Engineer: The target is the Ig-like V-type domain of mouse embigin: PTFTSLPVREEMMAKYSNLSLKSCNISVTEKSNVSVEENVILEKPSHVELKCVYTATKDLNLMNVTWKKDDEPLETTGDFNTTKMGNTLTSQYRFIVFNSKQLGKYSCVFGEKELRGTFNIHVP

The starting minibinder is: MSKKEKIQKLVDYFTNLEKEVEAKPPSESRDKLLRQARLIRKGFQDALEDLAVEEVDLSDEILYAMAYELYRNGGKNPKYFDDMMKFIEELKRH

The two are predicted to dock like this:
């Protein structure tokens, strides 16, 4: 069978681009200055999409985001999509969970103030 | 073919892909693809090193999802999907 013919490829891509997608979103604001934590339950191996939105009171200026796994940096080689729009910074980390060792604590950390969003990824 | 041998072949596939992509000039898509390939390879490599191969999911749907992620992170270049799909089918025959 040919998985690379045009119609088959498009059908496979549509099926597997969002298969079992688990999308998680955390919003953090400078005004509240409160870190947010969320539990994420995966019943099966999945595409996982973790999104953090940071809103400053004025300009973002030099605000940066770093992602961590179990408090260890992930972003030295980076697999994140980060955009800045006005006073809002959005960062998204998308990956496939296929090994149980990928479960655990994922955090987006904003600037040097340790304000963060945290996703605790577990199985039931 | 044993599950351990399949995982080793997957490590080899992603290792070779990383070498190919590392040779390219820096760009957003090149960097994204490289990072995704490294993340997937690390997951398989860790399972081998920790003797934990049974904790790895090698279902068709996971492998096909990986092929899609290579395409998406590689600038939506069909080559990365097609190559991985061909590899997956060869892996299943063994």
């Amino acid at each position: 069978p040919t998985f690379t013919s045009l119609p088959v490829r498009e059908e496979m891509m549509a099926k597997y681009s969002n298969l079992s997608l688990k999308s998680c979103n955390i919003s953090v604001t400078e005004k509240s200055n409160v870190s947010v934590e969320e539990n994420v339950i995966l019943e099966k191996p999945s595409h996982v999409e973790l999104k953090c939105v940071y809103t400053a009171t004025k300009d973002l200026n030099l605000m940066n985001v770093t992602w961590k796994k179990d408090d260890e940096p992930l972003e030295t080689t980076g697999d994140f999509n980060t955009t800045k729009m006005g006073n809002t910074l959005t960062s998204q980390y998308r990956f496939i969970v296929f090994n149980s060792k990928q479960l655990g604590k994922y955090s987006c950390v904003f600037g040097e103030k340790e304000l963060r969003g945290t996703f605790n990824i577990h199985v039931p | 073919m044993s599950k351990k041998e399949k995982i080793q072949k997957l490590v080899d596939y992603f290792t070779n892909l990383e070498k190919e992509v590392e040779a390219k000039p820096p760009s957003e898509s090149r960097d994204k693809l490289l990072r995704q390939a490294r993340l997937i390879r690390k997951g398989f490599q860790d399972a081998l090193e920790d003797l934990a191969v049974e904790e790895v999911d090698l279902s068709d749907e996971i492998l096909y999802a990986m092929a899609y992620e290579l395409y998406r992170n590689g600038g939506k270049n069909p080559k990365y999907f097609d190559d991985m799909m061909k590899f997956i089918e060869e892996l299943k025959r063994h």

Analyst: The structures and outcomes we discuss come from a computational model, so they are plausible predictions that no measurement has confirmed.

Engineer: What happens if the binder takes E to Q at position 61, R to G at 72 and E to Q at 89?

Analyst: Predicted affinity is much lower, and the model cannot place the binder reliably. In helix 3, E61 lay against target Y16 and L19, and R72 against target R94, while E89 in helix 4 had no consistent partner. Glycine can destabilize a helix, but these swaps cannot be judged separately.

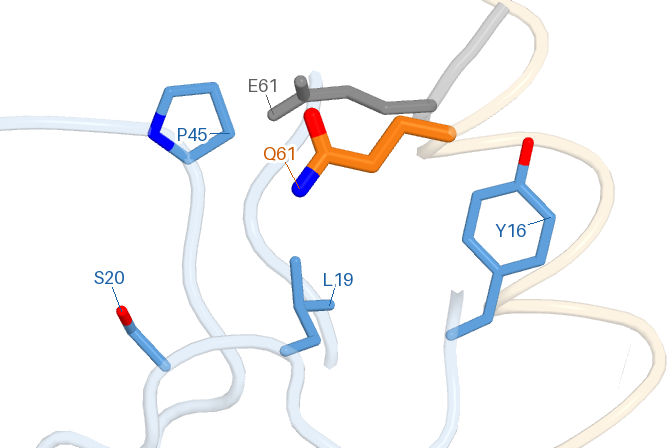
The E to Q swap at position 61 is shown with target Y16, L19 and P45, with the old side chain gray, the new one orange and target residues blue. These views use one predicted model apiece and draw its polar contacts as dashes; some don't hold up in repeat predictions, and the text doesn't count them.

Engineer: What about R to M at position 35, in helix 2?

Analyst: Predicted affinity hardly changes. Arginine made a hydrogen bond to the backbone of target G78, whereas methionine rests against target T76. The new nonpolar contact may offset the lost bond.

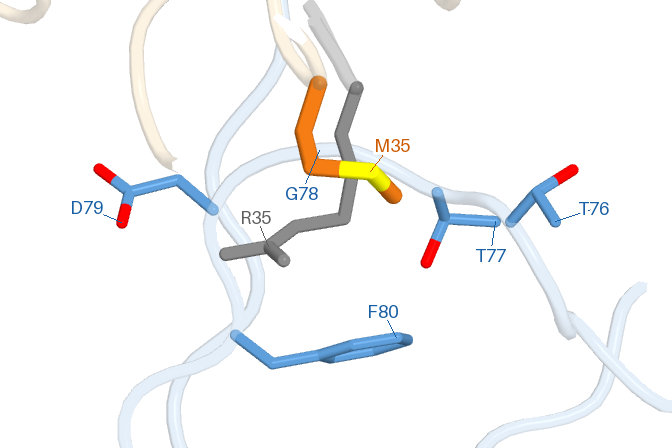
The R to M swap at position 35 is shown with target residues T76 to F80.

Engineer: And I to F at position 40, D to Y at 57 and N to Q at 73?

Analyst: This variant is predicted to boost binding, so it becomes the baseline. In helix 2, F40 reaches target I96 as well as F98. In the loop, Y57 keeps the contacts with target P45 and F98, including a backbone hydrogen bond to F98, and adds V97. In helix 3, Q73 skims target G78 rather than D79. Aromatic rings plausibly cover this hydrophobic patch better, though no single swap can take the credit.

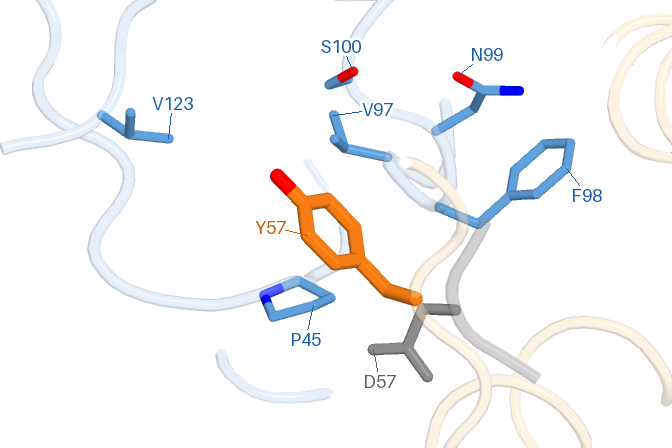
The D to Y swap at position 57 is shown with target P45, V97 and F98.

Engineer: How does E to D at position 55 fare?

Analyst: It leaves predicted affinity about level, and the baseline stands. Either loop residue sits against target S100 and hydrogen-bonds to it, including backbone to backbone, so the shorter acid seems sufficient.

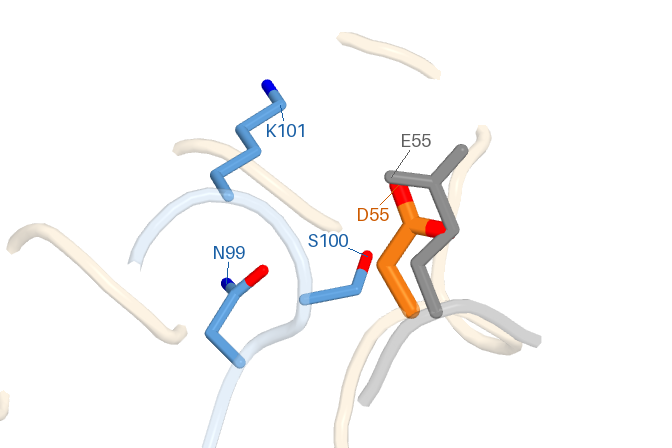
The E to D swap at position 55 is shown with target N99, S100 and K101.

Engineer: Suppose we combine L to F at position 39, Y to E at 57 and Y to F at 68.

Analyst: That is predicted to diminish binding sharply, leaving no dependable placement. In helix 2, L39 only grazed target F98, while Y68 in helix 3 lay against target M13 and S17. Losing the Y57 ring beside target P45, V97 and F98 could matter, but the starting design docked with an acid there, so that is unlikely to explain everything.

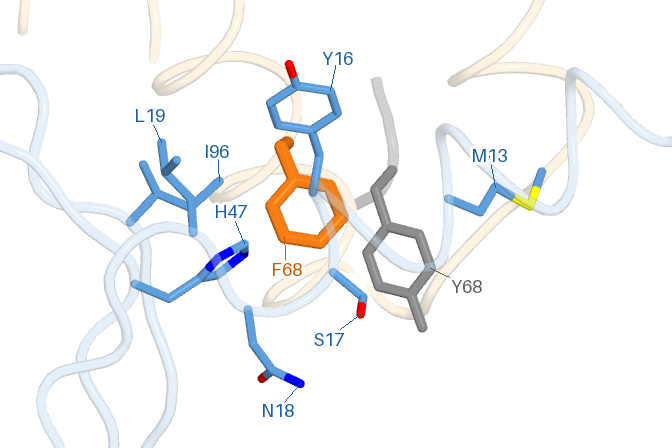
The Y to F swap at position 68 is overlaid on the baseline pose with target M13, Y16 and S17.

Engineer: What does Y to E at position 71, in helix 3, do?

Analyst: Predicted affinity is lower. Glutamate still meets target M13 and gains a salt bridge to target R9, but binder E61, A65 and P78 lose contact with target Y16, L19 and R9, respectively. The new charge pair apparently fails to repay that looser fit.

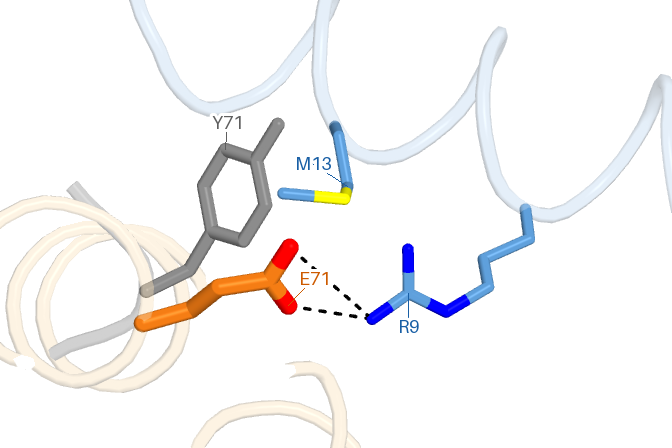
The Y to E swap at position 71 is shown with target R9 and M13.

Engineer: And F to Y at position 44, in helix 2?

Analyst: Predicted affinity falls steeply. The ring stays against target F98, but binder E55 loses its hydrogen bonds to target S100, and binder Y57 leaves target P45. Binder D46 does gain contact with target K101. I infer that the added hydroxyl fits poorly and displaces the neighboring loop.

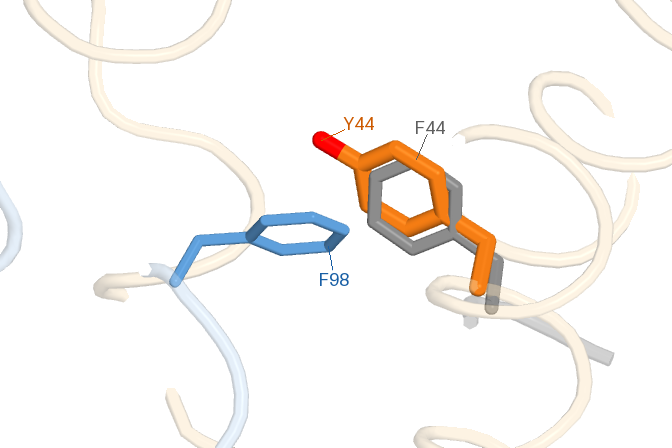
The F to Y swap at position 44 is shown with target F98.

Engineer: What if we make Y to A at position 68?

Analyst: Predicted affinity is essentially unchanged, so the baseline keeps tyrosine. That ring touched target M13 and S17, while alanine touches M13 and Y16. Binder F81 leaves target M13 but reaches T4, and binder Y71 gains target R9. These adjustments may make the ring dispensable.

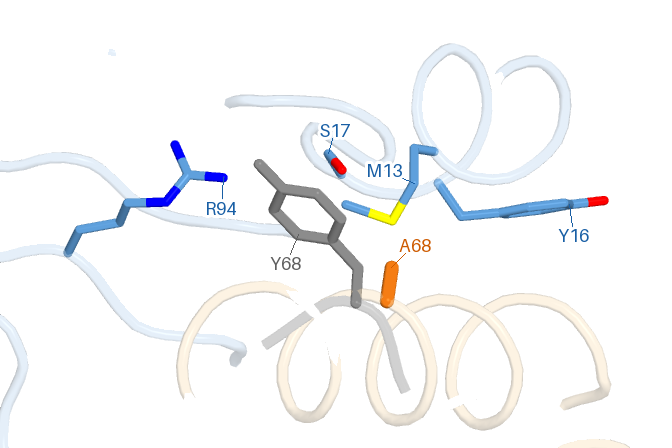
The Y to A swap at position 68 is shown with target M13, Y16 and S17.

Engineer: How about K to Y at position 32, F to Y at 44 and M to I at 66?

Analyst: Together they are predicted to diminish binding greatly. In helix 2, Y32 brushes target T76 and T77 where lysine had no regular contact, and Y44 remains against target F98. In helix 3, M66 also met F98, but isoleucine only grazes target I96. Binder E69 loses its hydrogen bond to target H47 as well. Tyrosine at 44 was costly alone, so it may account for much of this.

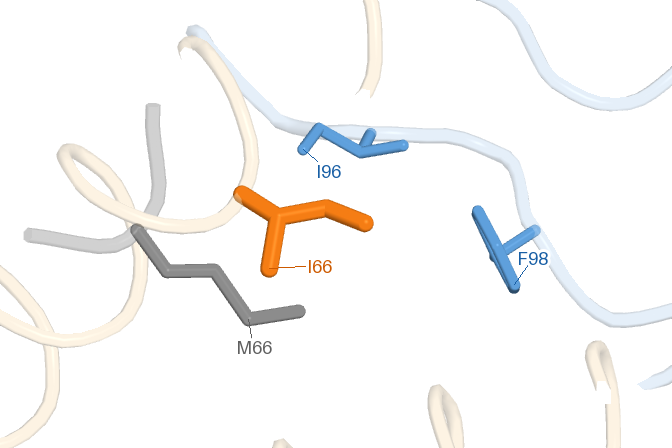
The M to I swap at position 66 is shown with target I96 and F98.

Engineer: What comes of I to F at position 62, in helix 3?

Analyst: Predicted affinity is far lower, with no trustworthy docking. Isoleucine nestled among target L19, P45, I96 and F98. A rigid, larger ring probably cannot fit that enclosed space.

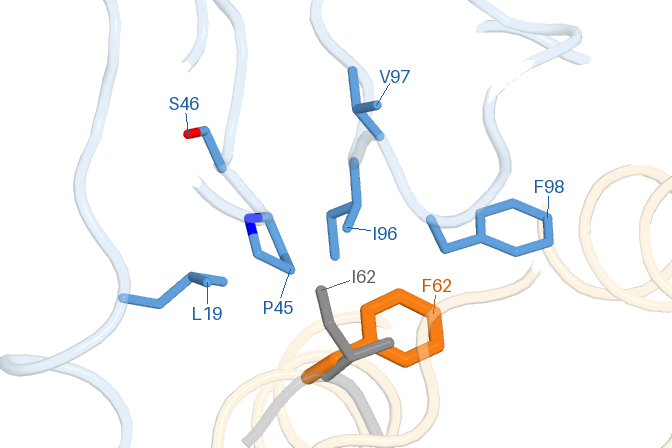
The I to F swap at position 62 is shown with target L19, P45, I96 and F98.

Engineer: And its neighbor, E to L at position 61?

Analyst: This swap is predicted to diminish binding severely, and the binder's position becomes uncertain. Glutamate lay against target Y16 and L19, which might seem to suit leucine, so the contacts don't explain the loss. The earlier variant with glutamine here also lacked the acid, though it carried other swaps.

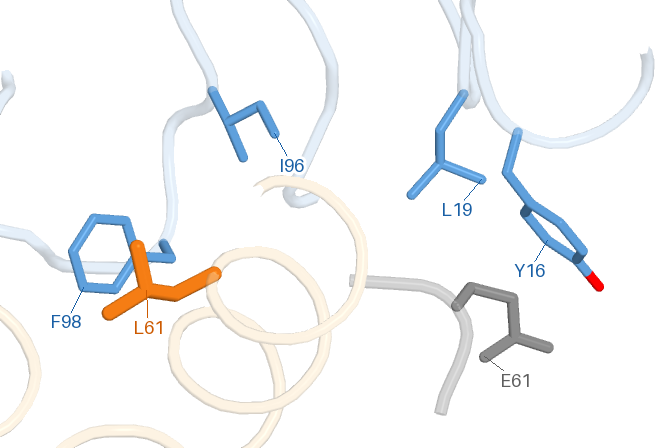
The E to L swap at position 61 is overlaid on the baseline pose with target Y16 and L19.

Engineer: What about F to D at position 40, V to I at 56 and D to S at 82?

Analyst: The variant has lower predicted affinity. In the loop, I56 sits more fully against target F98 and N99 than valine did. However, D40 gives up target I96 and scarcely reaches F98, while S82 in helix 4 loses the salt bridge to target R9. Either loss could outweigh the gain.

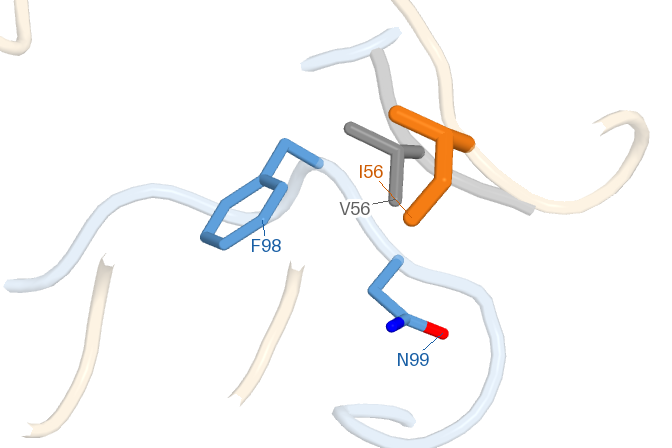
The V to I swap at position 56 is shown with target F98 and N99.

Engineer: How does L to N at position 39 do?

Analyst: Predicted affinity is higher, and N39 joins the baseline. Like leucine, asparagine only skims target F98, although binder R35 now rests against target T76. A polar residue may suit this fringe position, but the contacts offer little explanation.

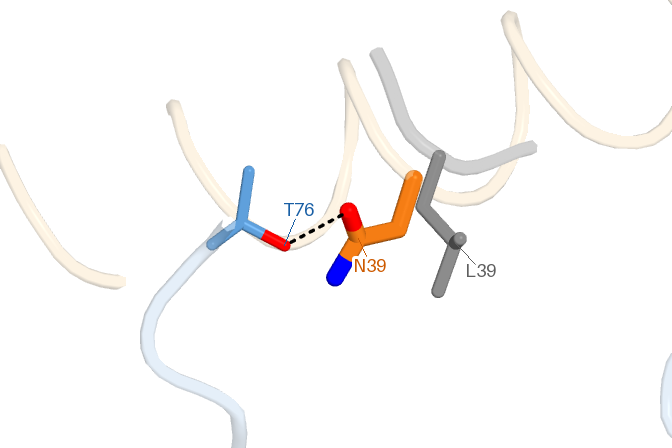
The L to N swap at position 39 is shown with target T76.

Engineer: What happens with F to Y at position 40?

Analyst: Predicted affinity drops heavily. Phenylalanine covered target I96 and F98, whereas tyrosine finds no lasting partner and the binder shifts. Binder G43 loses its backbone hydrogen bond to target N99, and binder F44 leaves F98, despite a new salt bridge from binder D46 to target K101. Together with the aspartate variant, this suggests that the site dislikes polar groups.

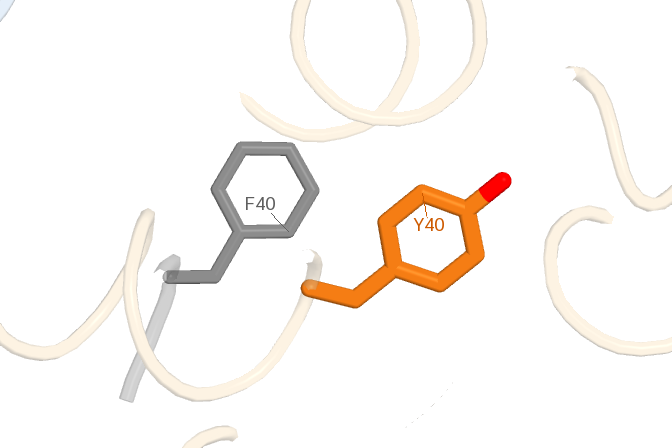
The F to Y swap at position 40 is shown with the old binder overlaid on the new pose and no target residue close enough to draw.

Engineer: And E to I at position 69, Y to M at 71 and P to N at 78?

Analyst: The combination is predicted to diminish binding substantially. M71 still touches target M13, and N78 in helix 4 still touches target R9. In helix 3, isoleucine keeps target I96 but loses glutamate's hydrogen bond to target H47 and salt bridge to R94. Binder R72 also loses its salt bridge to target D79. The broken polar network is a likely cause, though no variant isolates it.

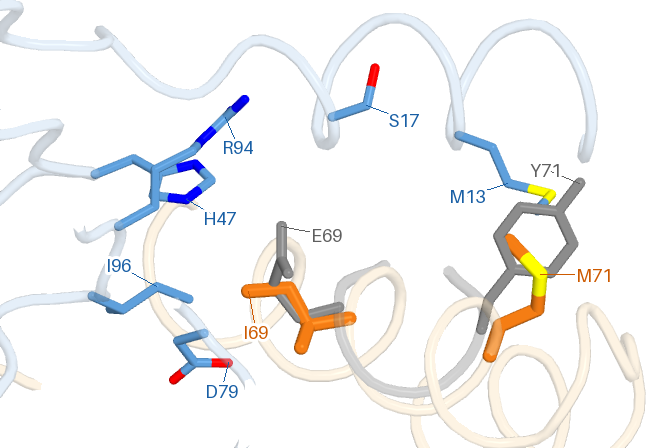
The E to I swap at position 69 and Y to M at 71 are shown with target M13, H47, R94 and I96.

Engineer: What about K to N at position 92, in helix 4?

Analyst: It makes no real difference to predicted affinity, probably because neither residue engages the target consistently. The baseline keeps lysine.

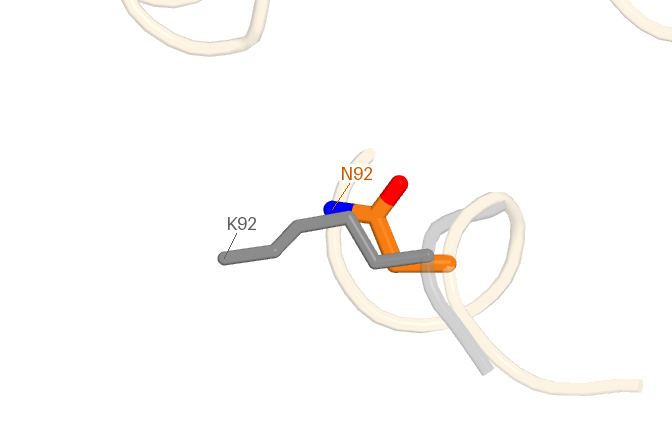
The K to N swap at position 92 is shown with no target residue close enough to draw.

Engineer: How do V to L at position 53, Y to W at 57 and Y to K at 64 fare?

Analyst: Predicted affinity goes down. Loop position 53 stays clear of the target. W57 keeps target P45 and F98 and trades N99 for V97, S100, L103 and V123. In helix 3, K64 keeps target Y16 but loses M12, and binder I62 slips off target F98. Tryptophan's wider reach may come at a cost to the central fit, or the lysine may be responsible.

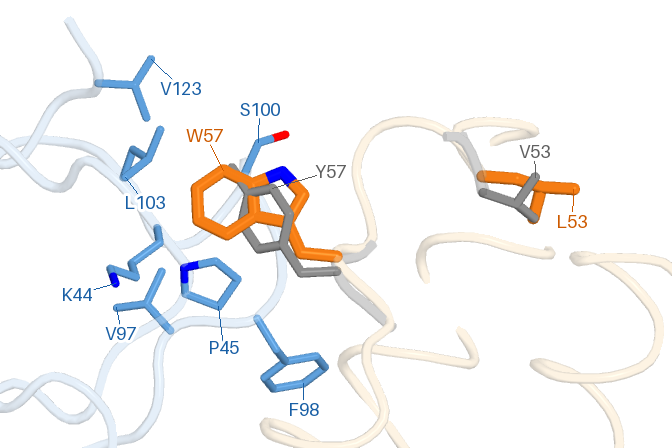
The Y to W swap at position 57 and V to L at 53 are shown with target P45, V97, F98, L103 and V123.

Engineer: Which design is best overall?

Analyst: The baseline carrying N39, F40, Y57 and Q73 has a confidently modelled interface and much higher predicted affinity than the start. Its sequence is: MSKKEKIQKLVDYFTNLEKEVEAKPPSESRDKLLRQARNFRKGFQDALEDLAVEEVYLSDEILYAMAYELYRQGGKNPKYFDDMMKFIEELKRH

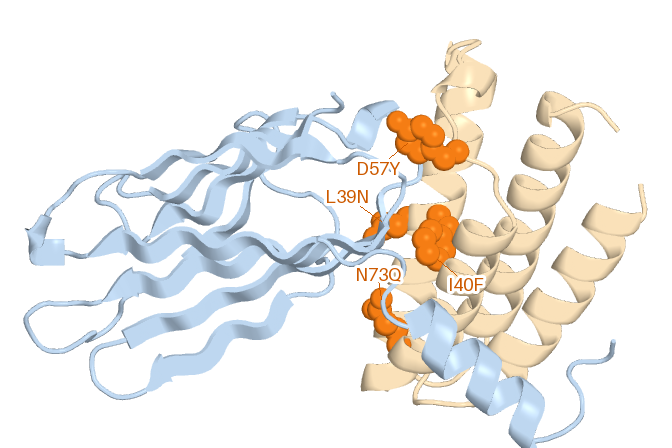
The final complex is shown with the target pale blue, the binder pale orange and side chains that differ from the start as orange spheres.

Engineer: So what does this target want from a binder?

Analyst: The predictions favor a closely fitted hydrophobic center around target P45, I96 and F98, with phenylalanine at binder positions 40 and 44 and isoleucine at 62. M66 and Y57 complete that patch, though both were varied only in combination. Beside it, binder G43, E55 and Y57 make backbone hydrogen bonds to target N99, S100 and F98, respectively.

Along the target helix bearing M12, M13 and Y16, they favor keeping binder E61 and the rings of Y71 and, less certainly, Y64. The best design also pairs binder E69 with target H47 and R94, binder R72 with target D79, and binder D82 with target R9. Asparagine is preferred to leucine at binder position 39, while 35, 55, 68 and 92 tolerate the single swaps tried.

The predictions argue against hydroxyls on the rings at 40 and 44, an aromatic at 62, leucine at 61 and glutamate at 71. They also caution against gaining a salt bridge or a wider reach while loosening the fit nearby.